The target is a nucleotidyltransferase family protein, or one domain of it: MRDKLNFLKLFSAMNKKKVRYLVAGGVAVNLYGIERATGDIDIVVHLERHNIKKFVEVMKELGFRPKVPVKLEELASKEMREEWVREKGMKVFSLYDPQNPYFLLDVFVEEPFDFDKVYEERKSIKAGNIRIPLVPIKRLIEMKKKVGRPQDIADVYYLKKIEKEWGDE

The starting design is an 80-residue minibinder: MNALEFMQYVFRFVRKNYRRMTKDERDMLKVLGVMYALLYHQHERAAGRDARMPREFRREYERIAREYERYKRKVLRRIG

Computed backbone of the complex, before any changes:
Amino acid sequence: MRDKLNFLKLFSAMNKKKVRYLVAGGVAVNLYGIERATGDIDIVVHLERHNIKKFVEVMKELGFRPKVPVKLEELASKEMREEWVREKGMKVFSLYDPQNPYFLLDVFVEEPFDFDKVYEERKSIKAGNIRIPLVPIKRLIEMKKKVGRPQDIADVYYLKKIEKEWGDE
Amino acid sequence: MNALEFMQYVFRFVRKNYRRMTKDERDMLKVLGVMYALLYHQHERAAGRDARMPREFRREYERIAREYERYKRKVLRRIG
Repeated sequence: MRDKLNFLKLFSAMNKKKVRYLVAGGVAVNLYGIERATGDIDIVVHLERHNIKKFVEVMKELGFRPKVPVKLEELASKEMREEWVREKGMKVFSLYDPQNPYFLLDVFVEEPFDFDKVYEERKSIKAGNIRIPLVPIKRLIEMKKKVGRPQDIADVYYLKKIEKEWGDE
Repeated sequence: MNALEFMQYVFRFVRKNYRRMTKDERDMLKVLGVMYALLYHQHERAAGRDARMPREFRREYERIAREYERYKRKVLRRIG
């Protein structure tokens, strides 16, 4: 039986294929040390053509499907992503596993920062031999300020407190 | 124990022993807390009600909780 929740398997598969990505959103907040409810995994994938194609391959291997009625391969097309932003106001491209449709993986359709620069500053979380790259805490704070929903504002407050008390590990 | 309670339980241990733990130890414990929370959230979505927890989800909660306790004991033995 397929494991219904093993986000380590997700990260392991992406790392094995050398996909460049950064974890953001609520999971990143949690891994910085803030206990908060979270249910989805948000990631920033380097949208450079070769990298995003590798990401799509991993999604196919893991059995993920788009939440919207488009082909998964279209995520690798800059033209298609620009159309989705323009026509639908899309911020994230949601993927789900048909064997567990309650598990969402949300991928930013536009890079919210200079990916190469931010990636160099990534925070690495280690679980056994699996590394989980996080958006740096200062950048995560900036991203949440831009969105500005009540949960994002709360996250900013606690992230700033973590930054002062724990340092950026 | 619900998702938030378990994560609080884990993160309190990490904060209490922060300076005596390695980064790898802190990371592993936090990841276990997150795994539990994500599994709990998926269970809530699947069940629609908390009265019915599929056996598969319960076994995974218990597995993650056991892994946490095993790793916590390993850390405690090292730090005294």

The binder's second helix lies across the target, from the strand bearing I125 and K126, over a hydrophobic patch (F7, L8, V27, L31), to the loops around D40 and Y102. Its first helix faces target E35, W166 and E169, and its third lies near target K4. Nothing is measured in the lab: structures are modelled, and each effect is called from the computed interface.

The first mutant changes binder D to T at position 27, K to A at 30 and R to A at 45, and is predicted to diminish binding sharply. T27 stays against target I125 but lacks the hydrogen bond to the K126 backbone. The alanines give up backbone hydrogen bonds to target L31 and Y102, and the salt bridge to D40. With so much removed together, no single loss can be blamed.

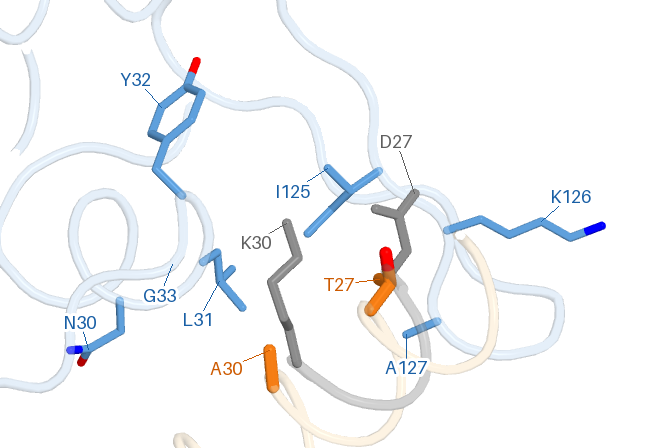
D to T at 27 and K to A at 30 near target L31, I125 and K126, with old side chains gray, new ones orange and target residues blue. The close-ups each come from a single predicted structure, whose polar contacts are dashed; the discussion ignores those that don't recur across predictions.

Pairing M to F at position 7 with K to Y at 30 leaves predicted binding about the same. The rings add contact with target R36 and G33, while the hydrogen bond to target L31 and some first-helix packing disappear. Gains and losses may cancel, and the starting design stays.

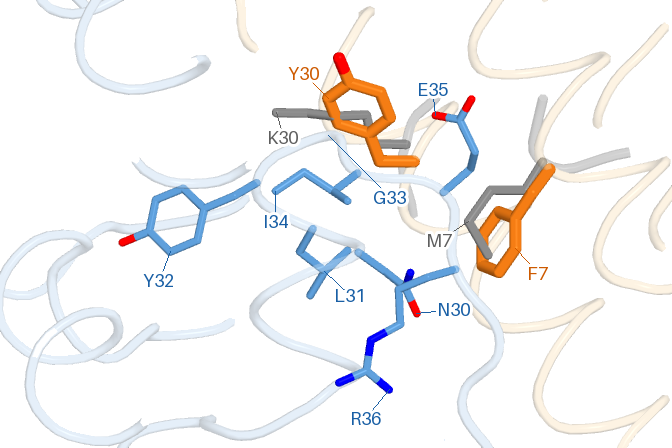
M to F at 7 and K to Y at 30, with target N30, L31, G33 and R36.

M to E at position 7, R to I at 26 and M to I at 35 are together predicted to diminish binding. E7 shifts from target N30 and E35 to R36 and A37, and I35 keeps its hydrophobic neighbours. Uncharged I26 cannot replace the salt bridge to target E169, a plausible cost.

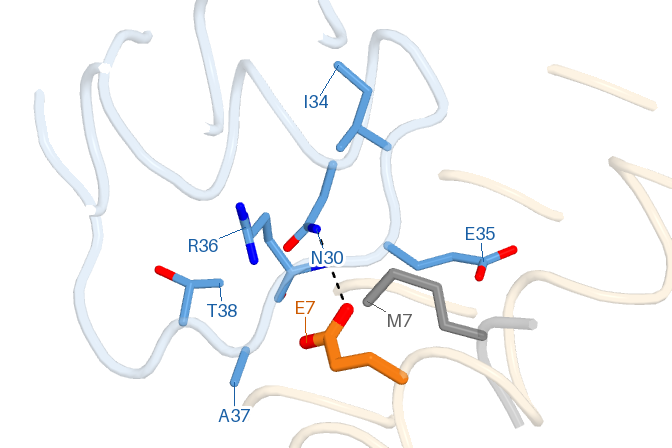
M to E at 7, with target N30, E35, R36 and A37.

With D to L at position 27 and R to K at 45, predicted binding falls steeply. Leucine touches target I125 but cannot hydrogen bond to K126. Lysine keeps the positive charge yet loses its hold on target D40 and Y102, suggesting that arginine's reach and multiple hydrogen-bond donors matter here.

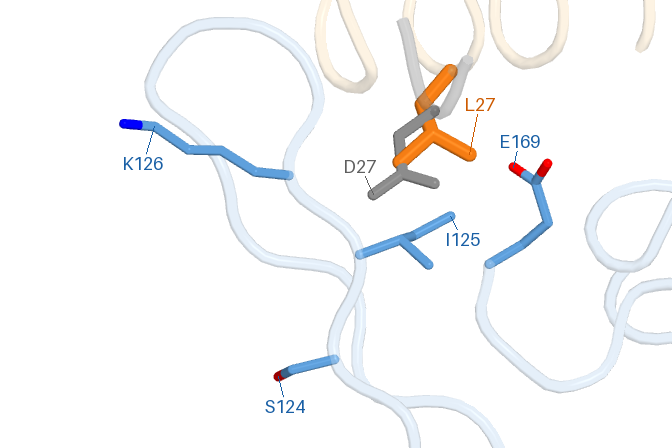
D to L at 27, with target I125 and K126.

A mutant with R to E at position 15 and Y to F at 18 is predicted to diminish binding. Position 15 loses its salt bridge to target E35 and now carries the same charge. F18 still rests on target W166 but lacks the hydroxyl that bonded to E169.

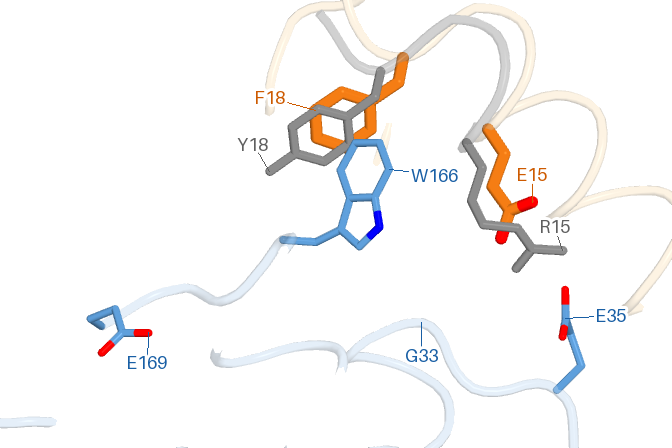
R to E at 15 and Y to F at 18, with target E35, W166 and E169.

Q to H at position 8, R to H at 15 and V to I at 34 also diminish predicted binding. H8 gains a hydrogen bond to target E35, but the salt bridge from position 15 is gone. Though larger than valine, I34 loses target F7 and V27, retaining only N30 and L31.

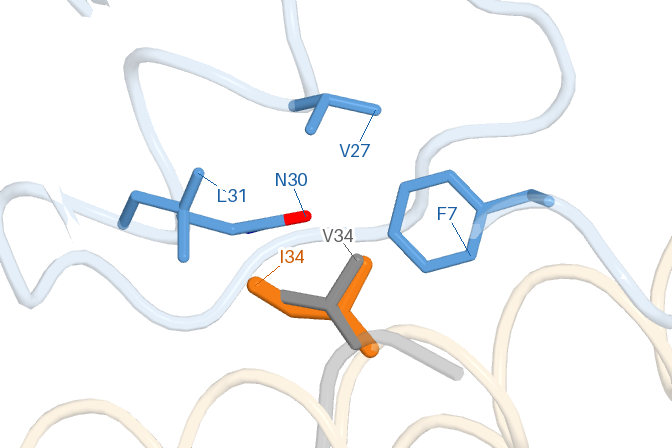
V to I at 34, with target F7, V27, N30 and L31.

Combining M to E at position 28, V to F at 34 and A to H at 37 is predicted to diminish binding. E28 and H37 add hydrogen bonds to the backbone of target G128 and T38, and F34 keeps valine's neighbours. The salt bridge from binder D24 to target K126 is lost, but the contacts give no clear explanation.

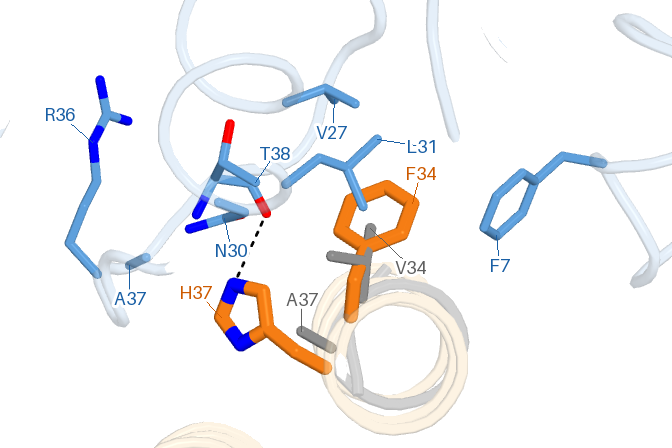
V to F at 34 and A to H at 37, with target F7, V27, L31 and T38.

The next mutant, R to V at position 26, D to I at 27 and F to V at 57, is expected to diminish binding. Hydrophobic side chains remove the salt bridge to target E169 and the hydrogen bond to K126, and V57 no longer reaches K4. New packing of I27 on target A127 apparently does not compensate.

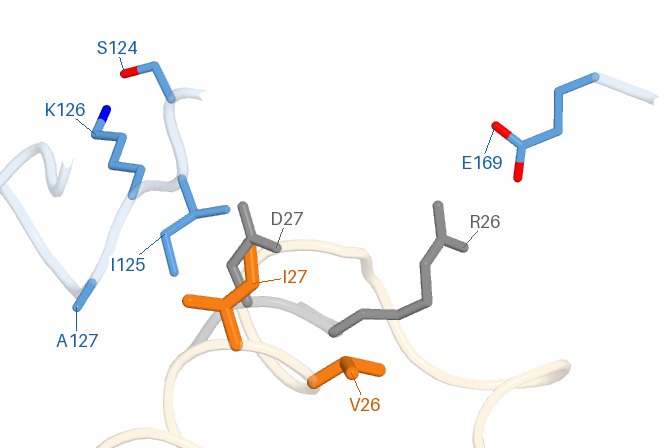
R to V at 26 and D to I at 27, with target I125, K126, A127 and E169.

D to L at position 27, Q to Y at 42 and E to N at 56 are predicted to diminish binding severely. The original residues touch target I125 and K126, N100 and F103, and K4, respectively. The mutant cannot be placed reliably on the target, so its contacts offer no explanation.

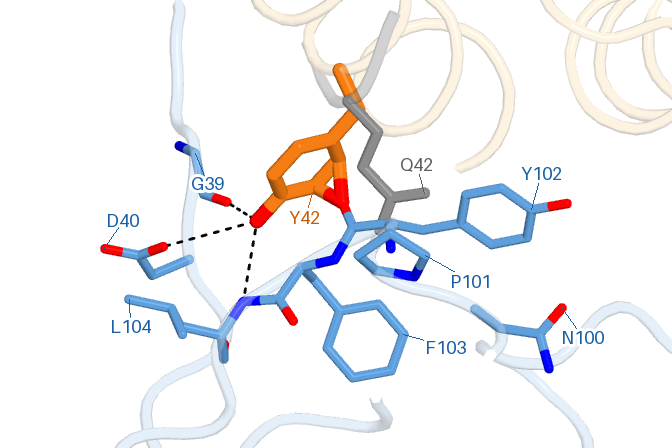
Q to Y at 42, with target N100, Y102 and F103.

M to Q at position 35 with F to N at 57 is predicted to boost binding. Glutamine keeps methionine's packing on target F7 and L8. Asparagine hydrogen bonds to target K4, perhaps suiting a lysine better than the ring did. Although binder D27 loses its hydrogen bond, this becomes the best design so far and both mutations carry forward.

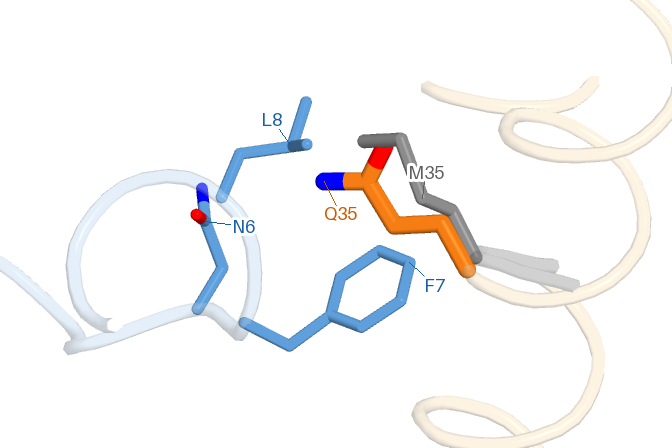
M to Q at 35, with target F7 and L8.

On that background, F to L at position 11, Y to R at 18 and R to E at 63 boost predicted binding. L11 gives up target N30 but keeps G33, I34 and E35, and binder R15 gains a hydrogen bond to the G33 backbone. R18 holds the contacts with target W166 and E169, and its charge may complement the latter. Position 63 has no lasting contact before or after. All three join the best design so far.

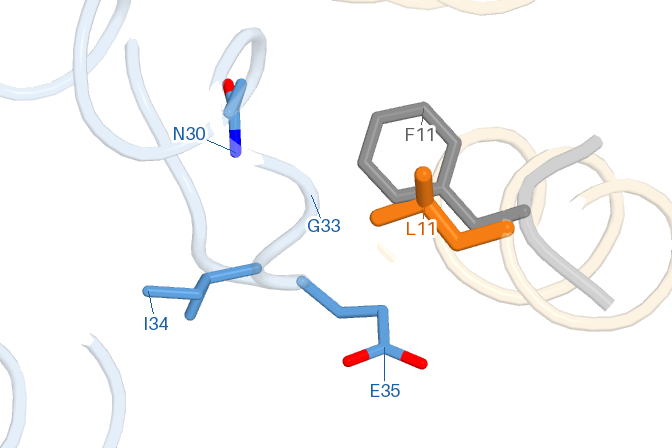
F to L at 11, with target N30, G33, I34 and E35.

Changing D to E at position 24, V to Y at 34 and E to R at 60 is predicted to diminish binding greatly. Positions 24 and 60 only graze the target in either form. Y34 trades target L31 for T38, and neighbouring binder K30 and L38 lose packing, so the ring may be crowding the hydrophobic patch.

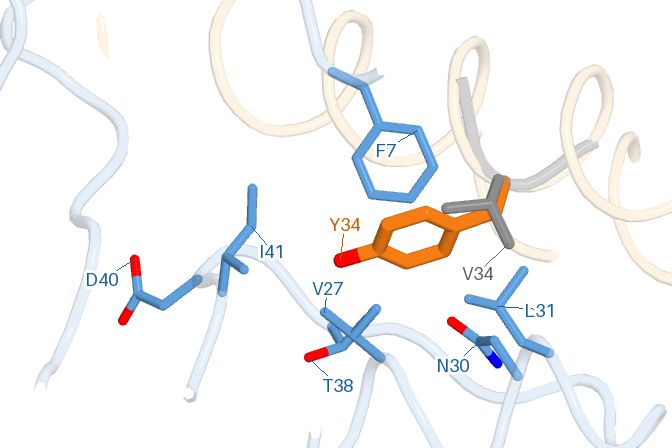
V to Y at 34, with target F7, V27, L31 and T38.

Predicted binding diminishes with L to V at position 11, R to V at 15 and R back to Y at 18. V11 loses target I34, and V15 forfeits both the salt bridge to E35 and the hydrogen bond to G33. Y18 forms a hydrogen bond to target E169, which seems not to cover those losses.

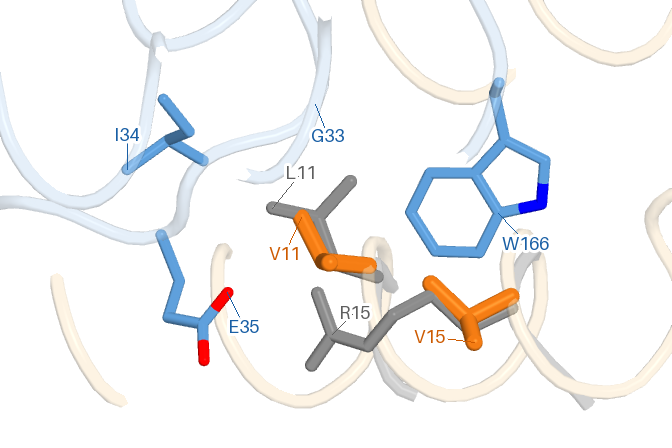
L to V at 11 and R to V at 15, with target G33, I34 and E35.

R to F at position 18, R to E at 26 and R to Y at 45 are predicted to diminish binding. F18 leaves target W166, and the salt bridges to E169 and D40 vanish. Y45 still lies against target Y102 but without the backbone hydrogen bond, suggesting that packing alone is insufficient there.

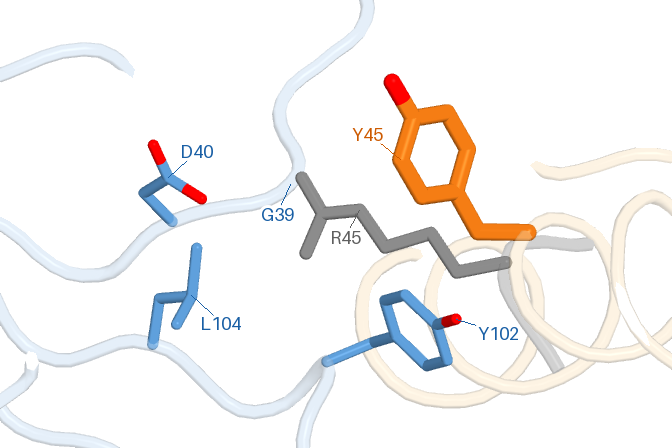
R to Y at 45, with target D40 and Y102.

The mutant carrying K to E at position 23, Q to R at 42 and D to L at 50 diminishes predicted binding. E23 turns a like-charge approach to target K123 into a salt bridge, but drops the hydrogen bond to the S124 backbone. R42 keeps its bond to target N100 while losing Y102 and F103, and position 50 stays off the interface. The lost contacts may outweigh the better charge match.

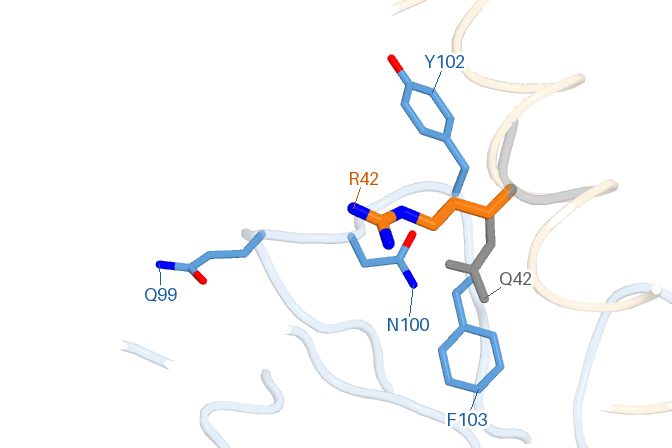
Q to R at 42, with target N100, Y102 and F103.

A to S at position 37, H to I at 41 and P to A at 54 are predicted to boost binding. Serine's small hydroxyl bonds to the backbone of target T38, which alanine only brushes. Isoleucine covers target A37, T38 and G39, where histidine touches just G39. A54 makes no stable contact, though removing proline may steady its helix. The three are kept and share the credit.

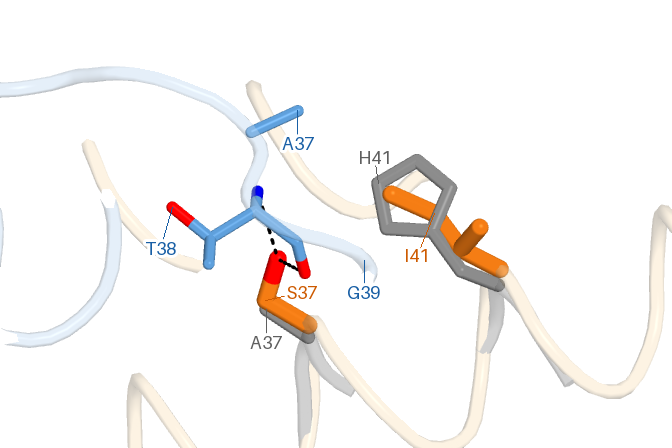
A to S at 37 and H to I at 41, with target A37, T38 and G39.

That mutant is the best overall, predicted to bind far better than the start and with a confidently modelled interface: MNALEFMQYVLRFVRKNRRRMTKDERDMLKVLGVQYSLLYIQHERAAGRDARMARENRREYEEIAREYERYKRKVLRRIG

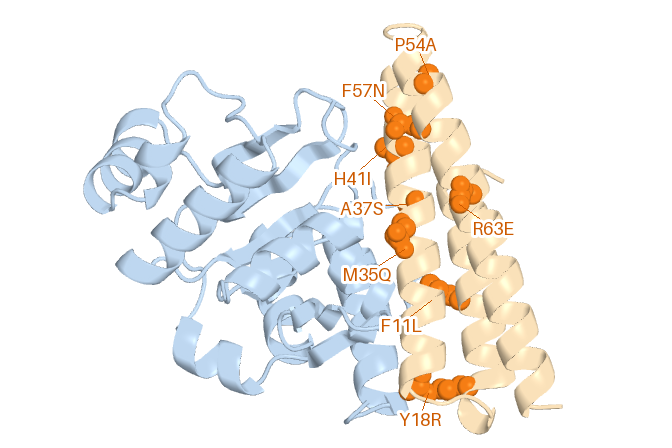
The final complex, with the target pale blue, the binder pale orange and side chains that differ from the start as orange spheres.

For this target, the predictions favor a compact hydrophobic centre ringed by polar anchors, though no mutation is tested alone. Binder V34 and L38 cover the patch around target F7, L11 lies along G33 to E35, and S37 and I41 meet the T38 loop. Arginines at 15, 26 and 45 pair with target E35, E169 and D40, and a fourth at 18 spans W166 and E169. Binder D27, Q42 and N57 supply hydrogen bonds to the target K126 backbone, N100 and K4. The predictions argue against enlarging position 34, putting a hydrophobic residue at 27, or replacing the arginines at 15, 26 and 45, even with lysine at 45.